Client: The target is a bacterial helix-turn-helix protein from Caudoviricetes: MDAKDLIKVINNTFDCNIKSTSRKRELVENRIIYAKIMHNTNIFTLSKIASYIDKDHATIIHYLKQHDNFFKYDDFYKTKYKKIQSLINDYKANYLKELNKCEFKVLRYETE

The starting antibody Fv, numbered sequentially along each chain, is: VH: QITLKESGPTLVKPTQTLTLTCSFSGFSLTQPLEGVGWIRQPPGKALEWLALIDAINRKSHTTSLKTRLTISKDTSKNQVVLTMTNMDPVDTATYYCARSRVTFLGDIQPFDIWGQGTTVTVSS VL: ELVLTQPPSVSAAPGQKVTISCSGSSSNFADEDVSWYQQLPGTAPKLLIYDNNMRPSGIPDRFSGSKSGTSATLGITGLQTGDEADYYCGTEDESLRQWVFGGGTELTVL

Consultant: Every structure and binding outcome here is a computer prediction, not a measurement.

Client: Heavy Thr30 rests on target Glu103, while heavy Phe104 touches target Met1, Lys92 and Tyr95 and hydrogen-bonds to Asp5 through its backbone. True or false: changing Thr30 to Arg and Phe104 to Met strengthens binding.

Consultant: True, predicted binding improves, making this candidate the incumbent, the design to beat. Arg30 adds a salt bridge to Glu103, and Met104 keeps those contacts except Met1. Light Asp51 also pairs with target Lys48. The new charge pairs or the flexible methionine could explain the gain.

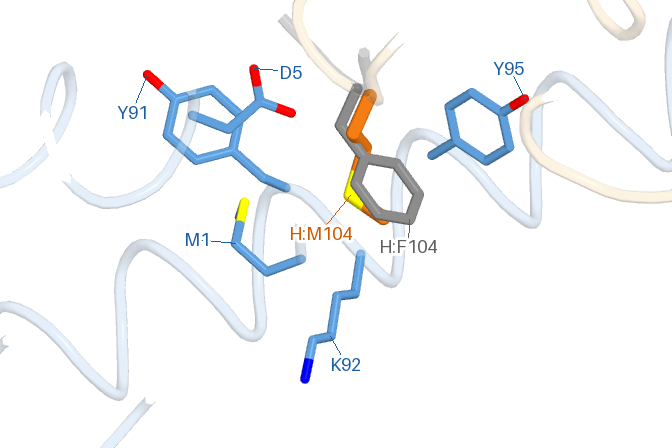
Heavy Phe104 to Met near target Asp5, Lys92 and Tyr95, with the old side chain gray, the new orange and target residues blue. Only one of the repeated predictions is pictured each time, with dashes for its possible hydrogen bonds; the discussion ignores those that don't recur across predictions.

Client: Heavy Gln109 grazes target Asp2 and Lys4, and light Met54 grazes target Lys48. How would Gln109 to Leu and Met54 to Trp alter the interaction?

Consultant: They are predicted to strengthen it, and both carry forward. Leu109 remains peripheral, but Trp54, in CDR-L2, lies against target Lys48 and Ser51 and hydrogen-bonds to the serine. Light Asp33 gains a salt bridge to target Lys19. The indole probably helps by offering both a broad face and a hydrogen-bond donor.

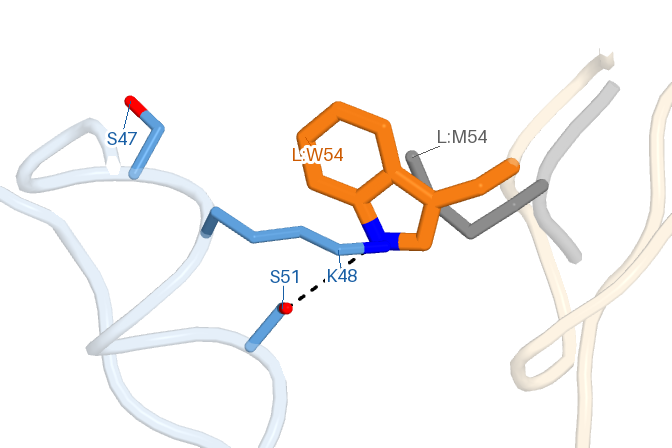
Light Met54 to Trp beside target Ser47, Lys48 and Ser51.

Client: Heavy Arg30 touches target Glu103, and light Asn53 has no lasting contact. Do Arg30 to Thr and Asn53 to Met loosen the binder's hold?

Consultant: Yes, the predicted hold is greatly reduced, so the incumbent stays. This candidate cannot be placed reliably on the target, leaving no contacts to explain the drop.

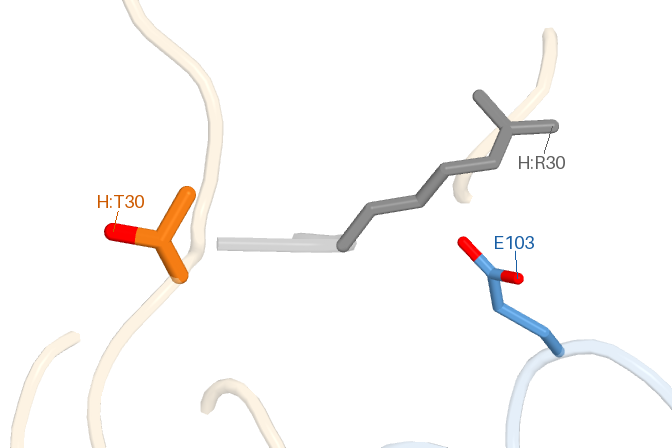
Heavy Arg30 to Thr near target Glu103, overlaid on the incumbent's pose.

Client: True or false: binding strengthens if heavy Arg30 to Thr, beside target Glu103, comes instead with heavy Phe111 to Pro, at a CDR-H3 position lacking steady contact.

Consultant: True, computed binding improves, and this becomes the incumbent. Thr30 only brushes target Leu99, and Pro111 makes no stable contact. Heavy Pro32 and Asp107 even lose their packing on target Tyr95 and Lys4, respectively. The contacts don't explain the gain, though proline might favorably constrain the loop.

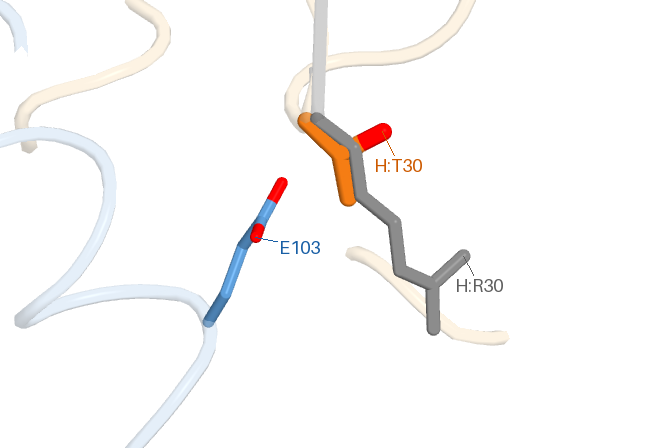
Heavy Arg30 to Thr beside target Glu103.

Client: Heavy Asp107 forms a salt bridge with target Lys8 but sits near target Asp5. How would Asp107 to Thr, plus Asn53 to Met at that noncontacting light position, affect the interaction?

Consultant: They are expected to strengthen it, and both are kept. Thr107 hydrogen-bonds to Lys8, while Met53 skims target Ser51. Light Tyr50 gains a hydrogen bond to target Lys48 and light Asp51 a salt bridge to target Lys4, though some CDR-H3 packing is lost. Relieving repulsion from Asp5 may contribute. The incumbent now contains heavy Thr30 and light Met53, the pair that fared badly earlier, so context appears to matter.

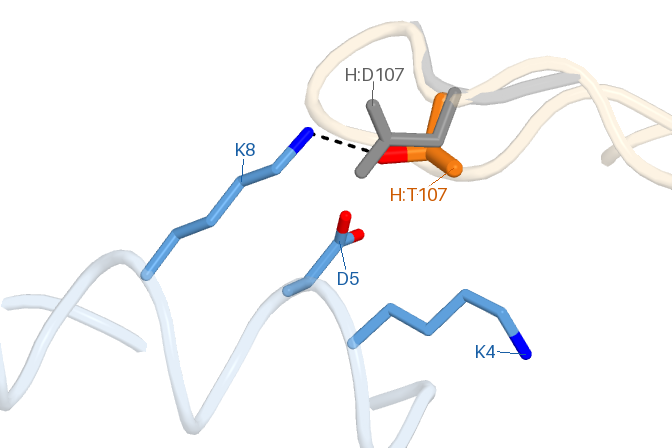
Heavy Asp107 to Thr among target Lys4, Asp5 and Lys8.

Client: Heavy Ile56 nestles against target Tyr95, Glu98 and Leu99, and light Trp54 covers target Ser47, Lys48 and Ser51. Do Ile56 to Leu and Trp54 to Met reduce the hold?

Consultant: Yes, the modelled hold is reduced, and neither is kept. Leu56 touches the same residues, but Met54 retains only Lys48. The hydrogen bond to Ser51 disappears, as does light Tyr50's to Lys48. Losing the indole is the likelier cause.

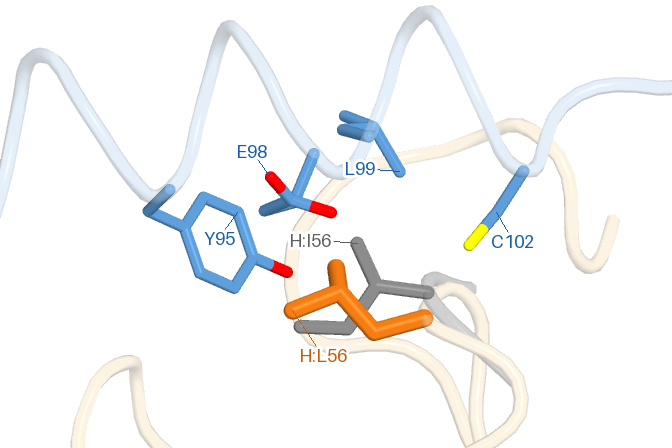
Heavy Ile56 to Leu against target Tyr95, Glu98 and Leu99.

Client: Heavy Met104 touches target Lys92 and Tyr95, with its backbone bonded to Asp5. Light Tyr50, in the framework, hydrogen-bonds to target Lys48. True or false: Met104 to Asp and Tyr50 to Asp strengthen binding.

Consultant: False; predicted binding gets much weaker, and the incumbent stands. Asp104 still touches Tyr95 but puts negative charge beside Asp5, which loses its backbone bonds from heavy positions 104 and 105. Light Asp50 has no steady contact. Repulsion and the lost tyrosine contact probably both cost something.

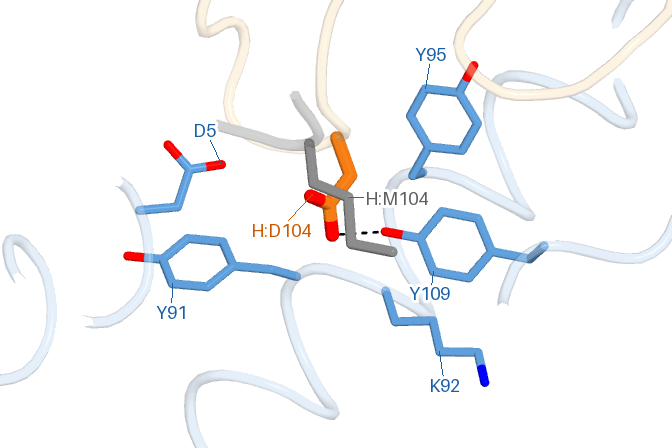
Heavy Met104 to Asp near target Asp5, Lys92 and Tyr95.

Client: Heavy Leu105 lies against target Asp5 and Tyr91, next to heavy Met104 on target Lys92 and Tyr95. How would Met104 to Phe and Leu105 to Phe alter the interaction?

Consultant: They are predicted to weaken it, so both are dropped. The backbone bonds to Asp5 and the packing survive, and Phe105 also reaches target Val9. Extra contact need not mean better fit, and rigid rings may suit this spot less than aliphatic chains.

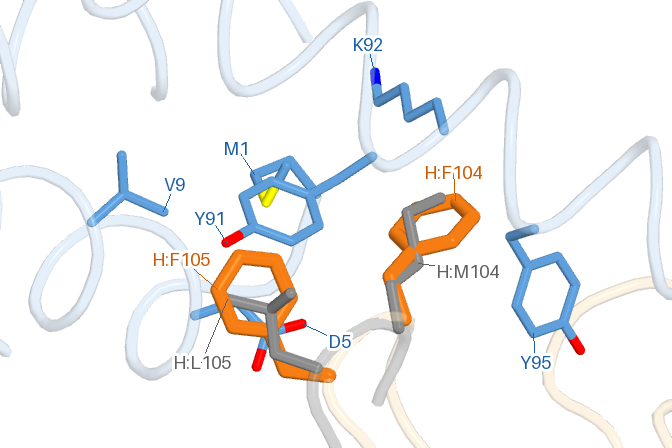
Heavy Met104 to Phe and Leu105 to Phe near target Asp5, Val9, Tyr91 and Tyr95.

Client: Heavy Ile56 sits on target Tyr95, Glu98 and Leu99, and heavy Leu105 on target Asp5 and Tyr91. Do Ile56 to Thr and Leu105 to Arg loosen the hold?

Consultant: Yes, the computed hold falls sharply, and the incumbent remains. No trustworthy bound arrangement emerges, so any reason is tentative. Making two hydrophobic contact residues polar or charged may undermine packing, even with an acidic partner nearby for arginine.

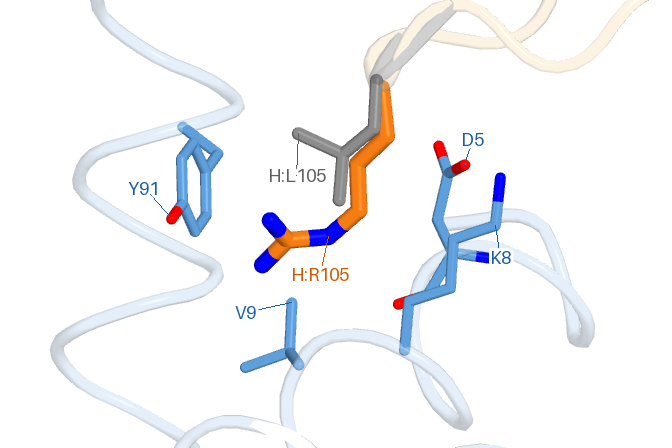
Heavy Leu105 to Arg, overlaid on the incumbent's pose, near target Asp5, Lys8 and Tyr91.

Client: Heavy Thr107 hydrogen-bonds to target Lys8. True or false: Thr107 to Ser strengthens binding when joined by heavy Ile56 to Val, on that same target patch around Leu99.

Consultant: False; predicted binding is essentially unchanged, so neither is adopted. Val56 keeps isoleucine's partners, and Ser107 trades the Lys8 bond for contact with target Lys4. That lysine pairs with light Glu32 and Glu92 instead of light Asp33. These exchanges may roughly cancel.

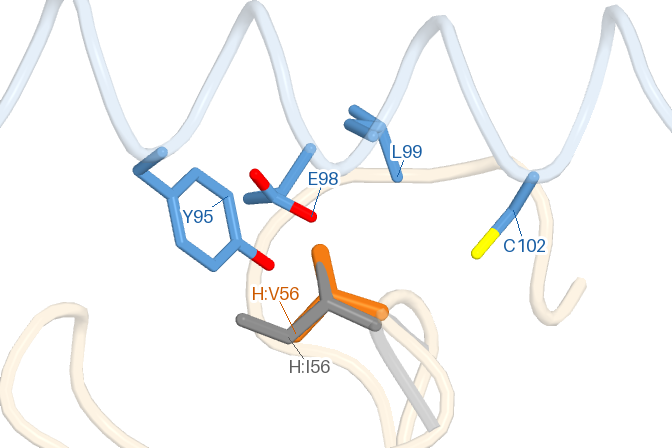
Heavy Ile56 to Val against target Tyr95, Glu98 and Leu99.

Client: In CDR-H1, heavy Thr30 brushes target Leu99, while heavy Leu33 leans on target Tyr95 and bonds to it through the backbone. How would Thr30 to Ser and Leu33 to Gly affect the interaction?

Consultant: They likely wouldn't change it, by the predictions, and the incumbent stays. Ser30 still brushes Leu99, and Gly33 loses the packing but keeps the hydrogen bond. That suggests the backbone matters more than the side chain at heavy 33.

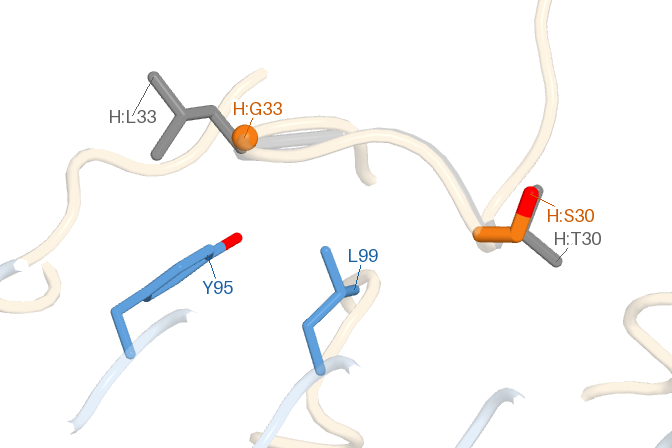
Heavy Leu33 to Gly and Thr30 to Ser beside target Tyr95 and Leu99.

Client: Heavy Thr107 bonds to target Lys8, and heavy Leu109 now rests on target Lys4. Do Thr107 to Asp and Leu109 to Gly reduce the hold?

Consultant: No, the modelled hold is about the same, and neither carries forward. Asp107 touches Lys4 and regains the Lys8 salt bridge, along with its unfavorable closeness to target Asp5. Gly109 loses contact, while heavy Met104 and Leu105 gain packing. Aspartate is tolerated here, which cautions against crediting the earlier gain to its removal alone.

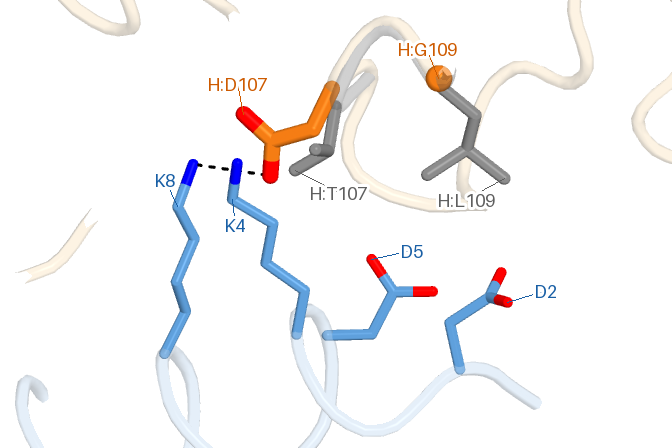
Heavy Thr107 to Asp and Leu109 to Gly near target Lys4, Asp5 and Lys8.

Client: Heavy Arg58 just reaches target Tyr95, and heavy Leu105 contacts target Asp5 and Tyr91. True or false: Arg58 to Gln and Leu105 to Phe strengthen binding.

Consultant: False; computed binding gets weaker, and the candidate is set aside. Gln58 has no steady contact, while Phe105 adds target Lys8 and Val9. Heavy Leu109 loses target Lys4, and light Asp33 loses target Lys19. Both candidates with Phe105 fare worse, hinting that its bulk is unwelcome, though neither isolates it.

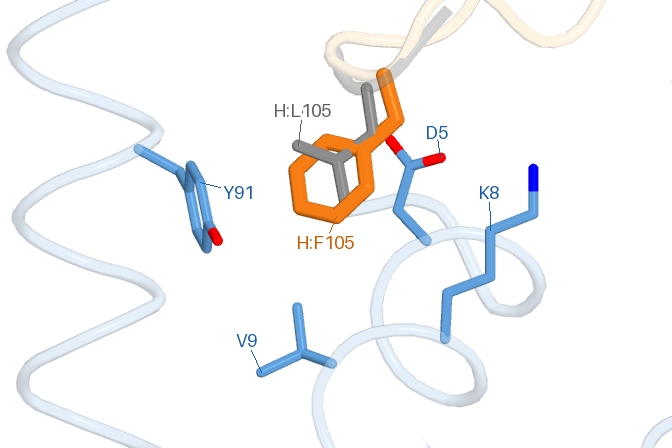
Heavy Leu105 to Phe among target Asp5, Lys8, Val9 and Tyr91.

Client: Heavy Ala55 lightly touches target Tyr95, Leu99 and Cys102, and light Met53 skims target Ser51. How would Ala55 to Phe and Met53 to Ser alter the interaction?

Consultant: They are expected to weaken it greatly, so the incumbent holds. Phe55 presses on Tyr95 and Leu99, while heavy Leu33 and Pro32 lose their packing on those residues. Ser53 makes no lasting contact. The large ring plausibly crowds CDR-H1 away from the target helix.

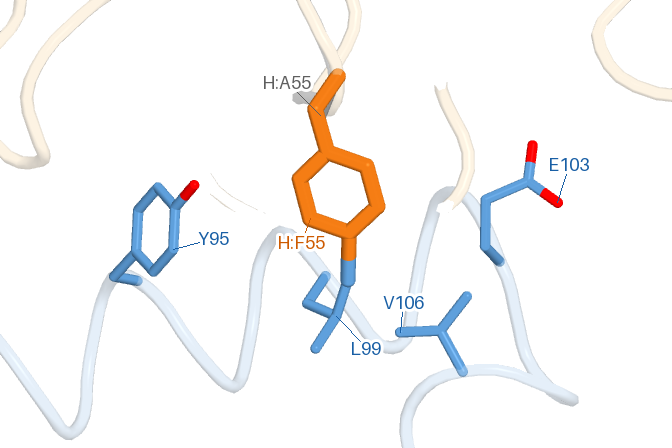
Heavy Ala55 to Phe near target Tyr95, Leu99, Glu103 and Val106.

Client: Heavy Thr30 grazes target Leu99, and heavy Ile56 meets target Tyr95, Glu98 and Leu99. Do Thr30 to Asp and Ile56 to Leu loosen the hold?

Consultant: No, the predicted hold is essentially unaffected, and the incumbent is retained. Asp30 approaches the like-charged target Glu103 without evident cost, and Leu56 preserves the packing. This supports attributing the earlier Leu56 candidate's decline mainly to losing light Trp54.

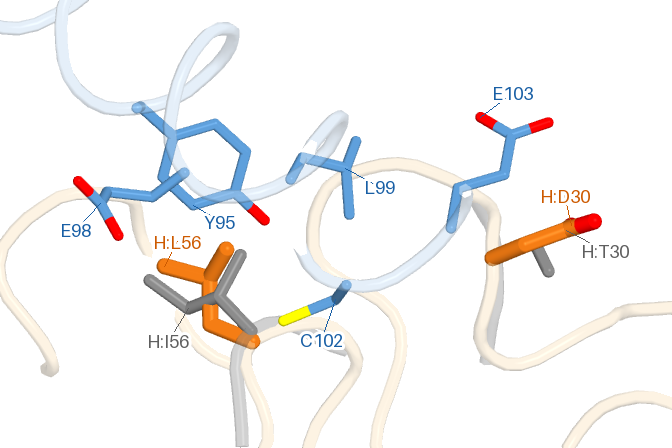
Heavy Ile56 to Leu and Thr30 to Asp near target Tyr95, Leu99 and Glu103.

Client: Heavy Leu33 leans on target Tyr95, which heavy Ile56 touches along with target Glu98 and Leu99. True or false: Leu33 to Phe and Ile56 to Gln strengthen binding.

Consultant: False; modelled binding gets weaker, and neither is kept. Phe33 preserves both packing and backbone bond with Tyr95, but Gln56 loses Leu99. A polar amide probably suits this patch less than isoleucine, leucine or valine, consistent with the poor showing of the Thr56 candidate.

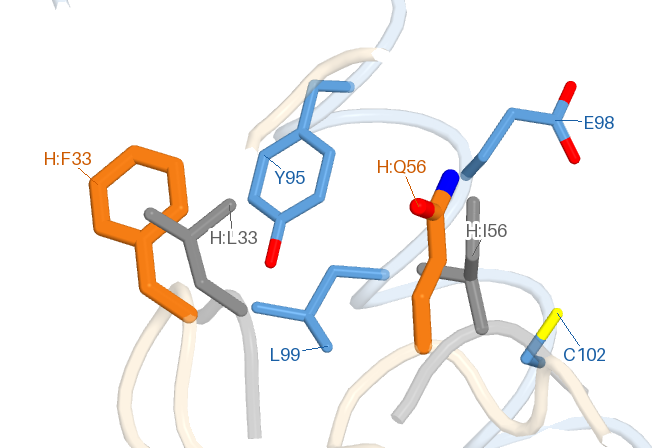
Heavy Ile56 to Gln and Leu33 to Phe against target Tyr95, Glu98 and Leu99.

Client: Which candidate ranks highest overall?

Consultant: The incumbent, with this sequence: VH: QITLKESGPTLVKPTQTLTLTCSFSGFSLTQPLEGVGWIRQPPGKALEWLALIDAINRKSHTTSLKTRLTISKDTSKNQVVLTMTNMDPVDTATYYCARSRVTMLGTILPPDIWGQGTTVTVSS VL: ELVLTQPPSVSAAPGQKVTISCSGSSSNFADEDVSWYQQLPGTAPKLLIYDNMWRPSGIPDRFSGSKSGTSATLGITGLQTGDEADYYCGTEDESLRQWVFGGGTELTVL

It differs from the start by heavy Phe104 to Met, Asp107 to Thr, Gln109 to Leu and Phe111 to Pro, plus light Asn53 to Met and Met54 to Trp. Its predicted binding is far better, and its interface is modelled with confidence.

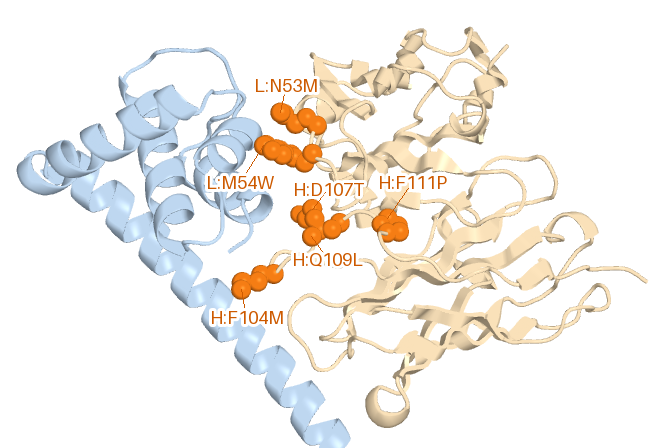
The whole final complex, with the target pale blue, the binder pale orange and side chains that differ from the start as orange spheres.

Client: What does this target want from a binder?

Consultant: The predictions favor a CDR-H3 that hydrogen-bonds to target Asp5 through heavy Thr103 and the backbone of heavy 104 and 105, where methionine and leucine cover target Tyr91, Lys92 and Tyr95. They also favor an aliphatic residue at heavy 56 against target Leu99, a small one at heavy 55, and a backbone bond from heavy 33 to target Tyr95.

On the light chain, they favor aromatic hydrogen-bonders, Tyr50 and Trp54, against target Lys48 and Ser51, with light Asp33, Asp51 and Glu94 meeting target Lys4, Lys8 and Lys19. Heavy 30, 33, 107 and 109 appear more forgiving.

They disfavor an acid at heavy 104 or light 50, phenylalanine at heavy 55 or 105, arginine at heavy 105, and polar residues at heavy 56. Because the changes come in pairs, each preference at a single position remains an inference.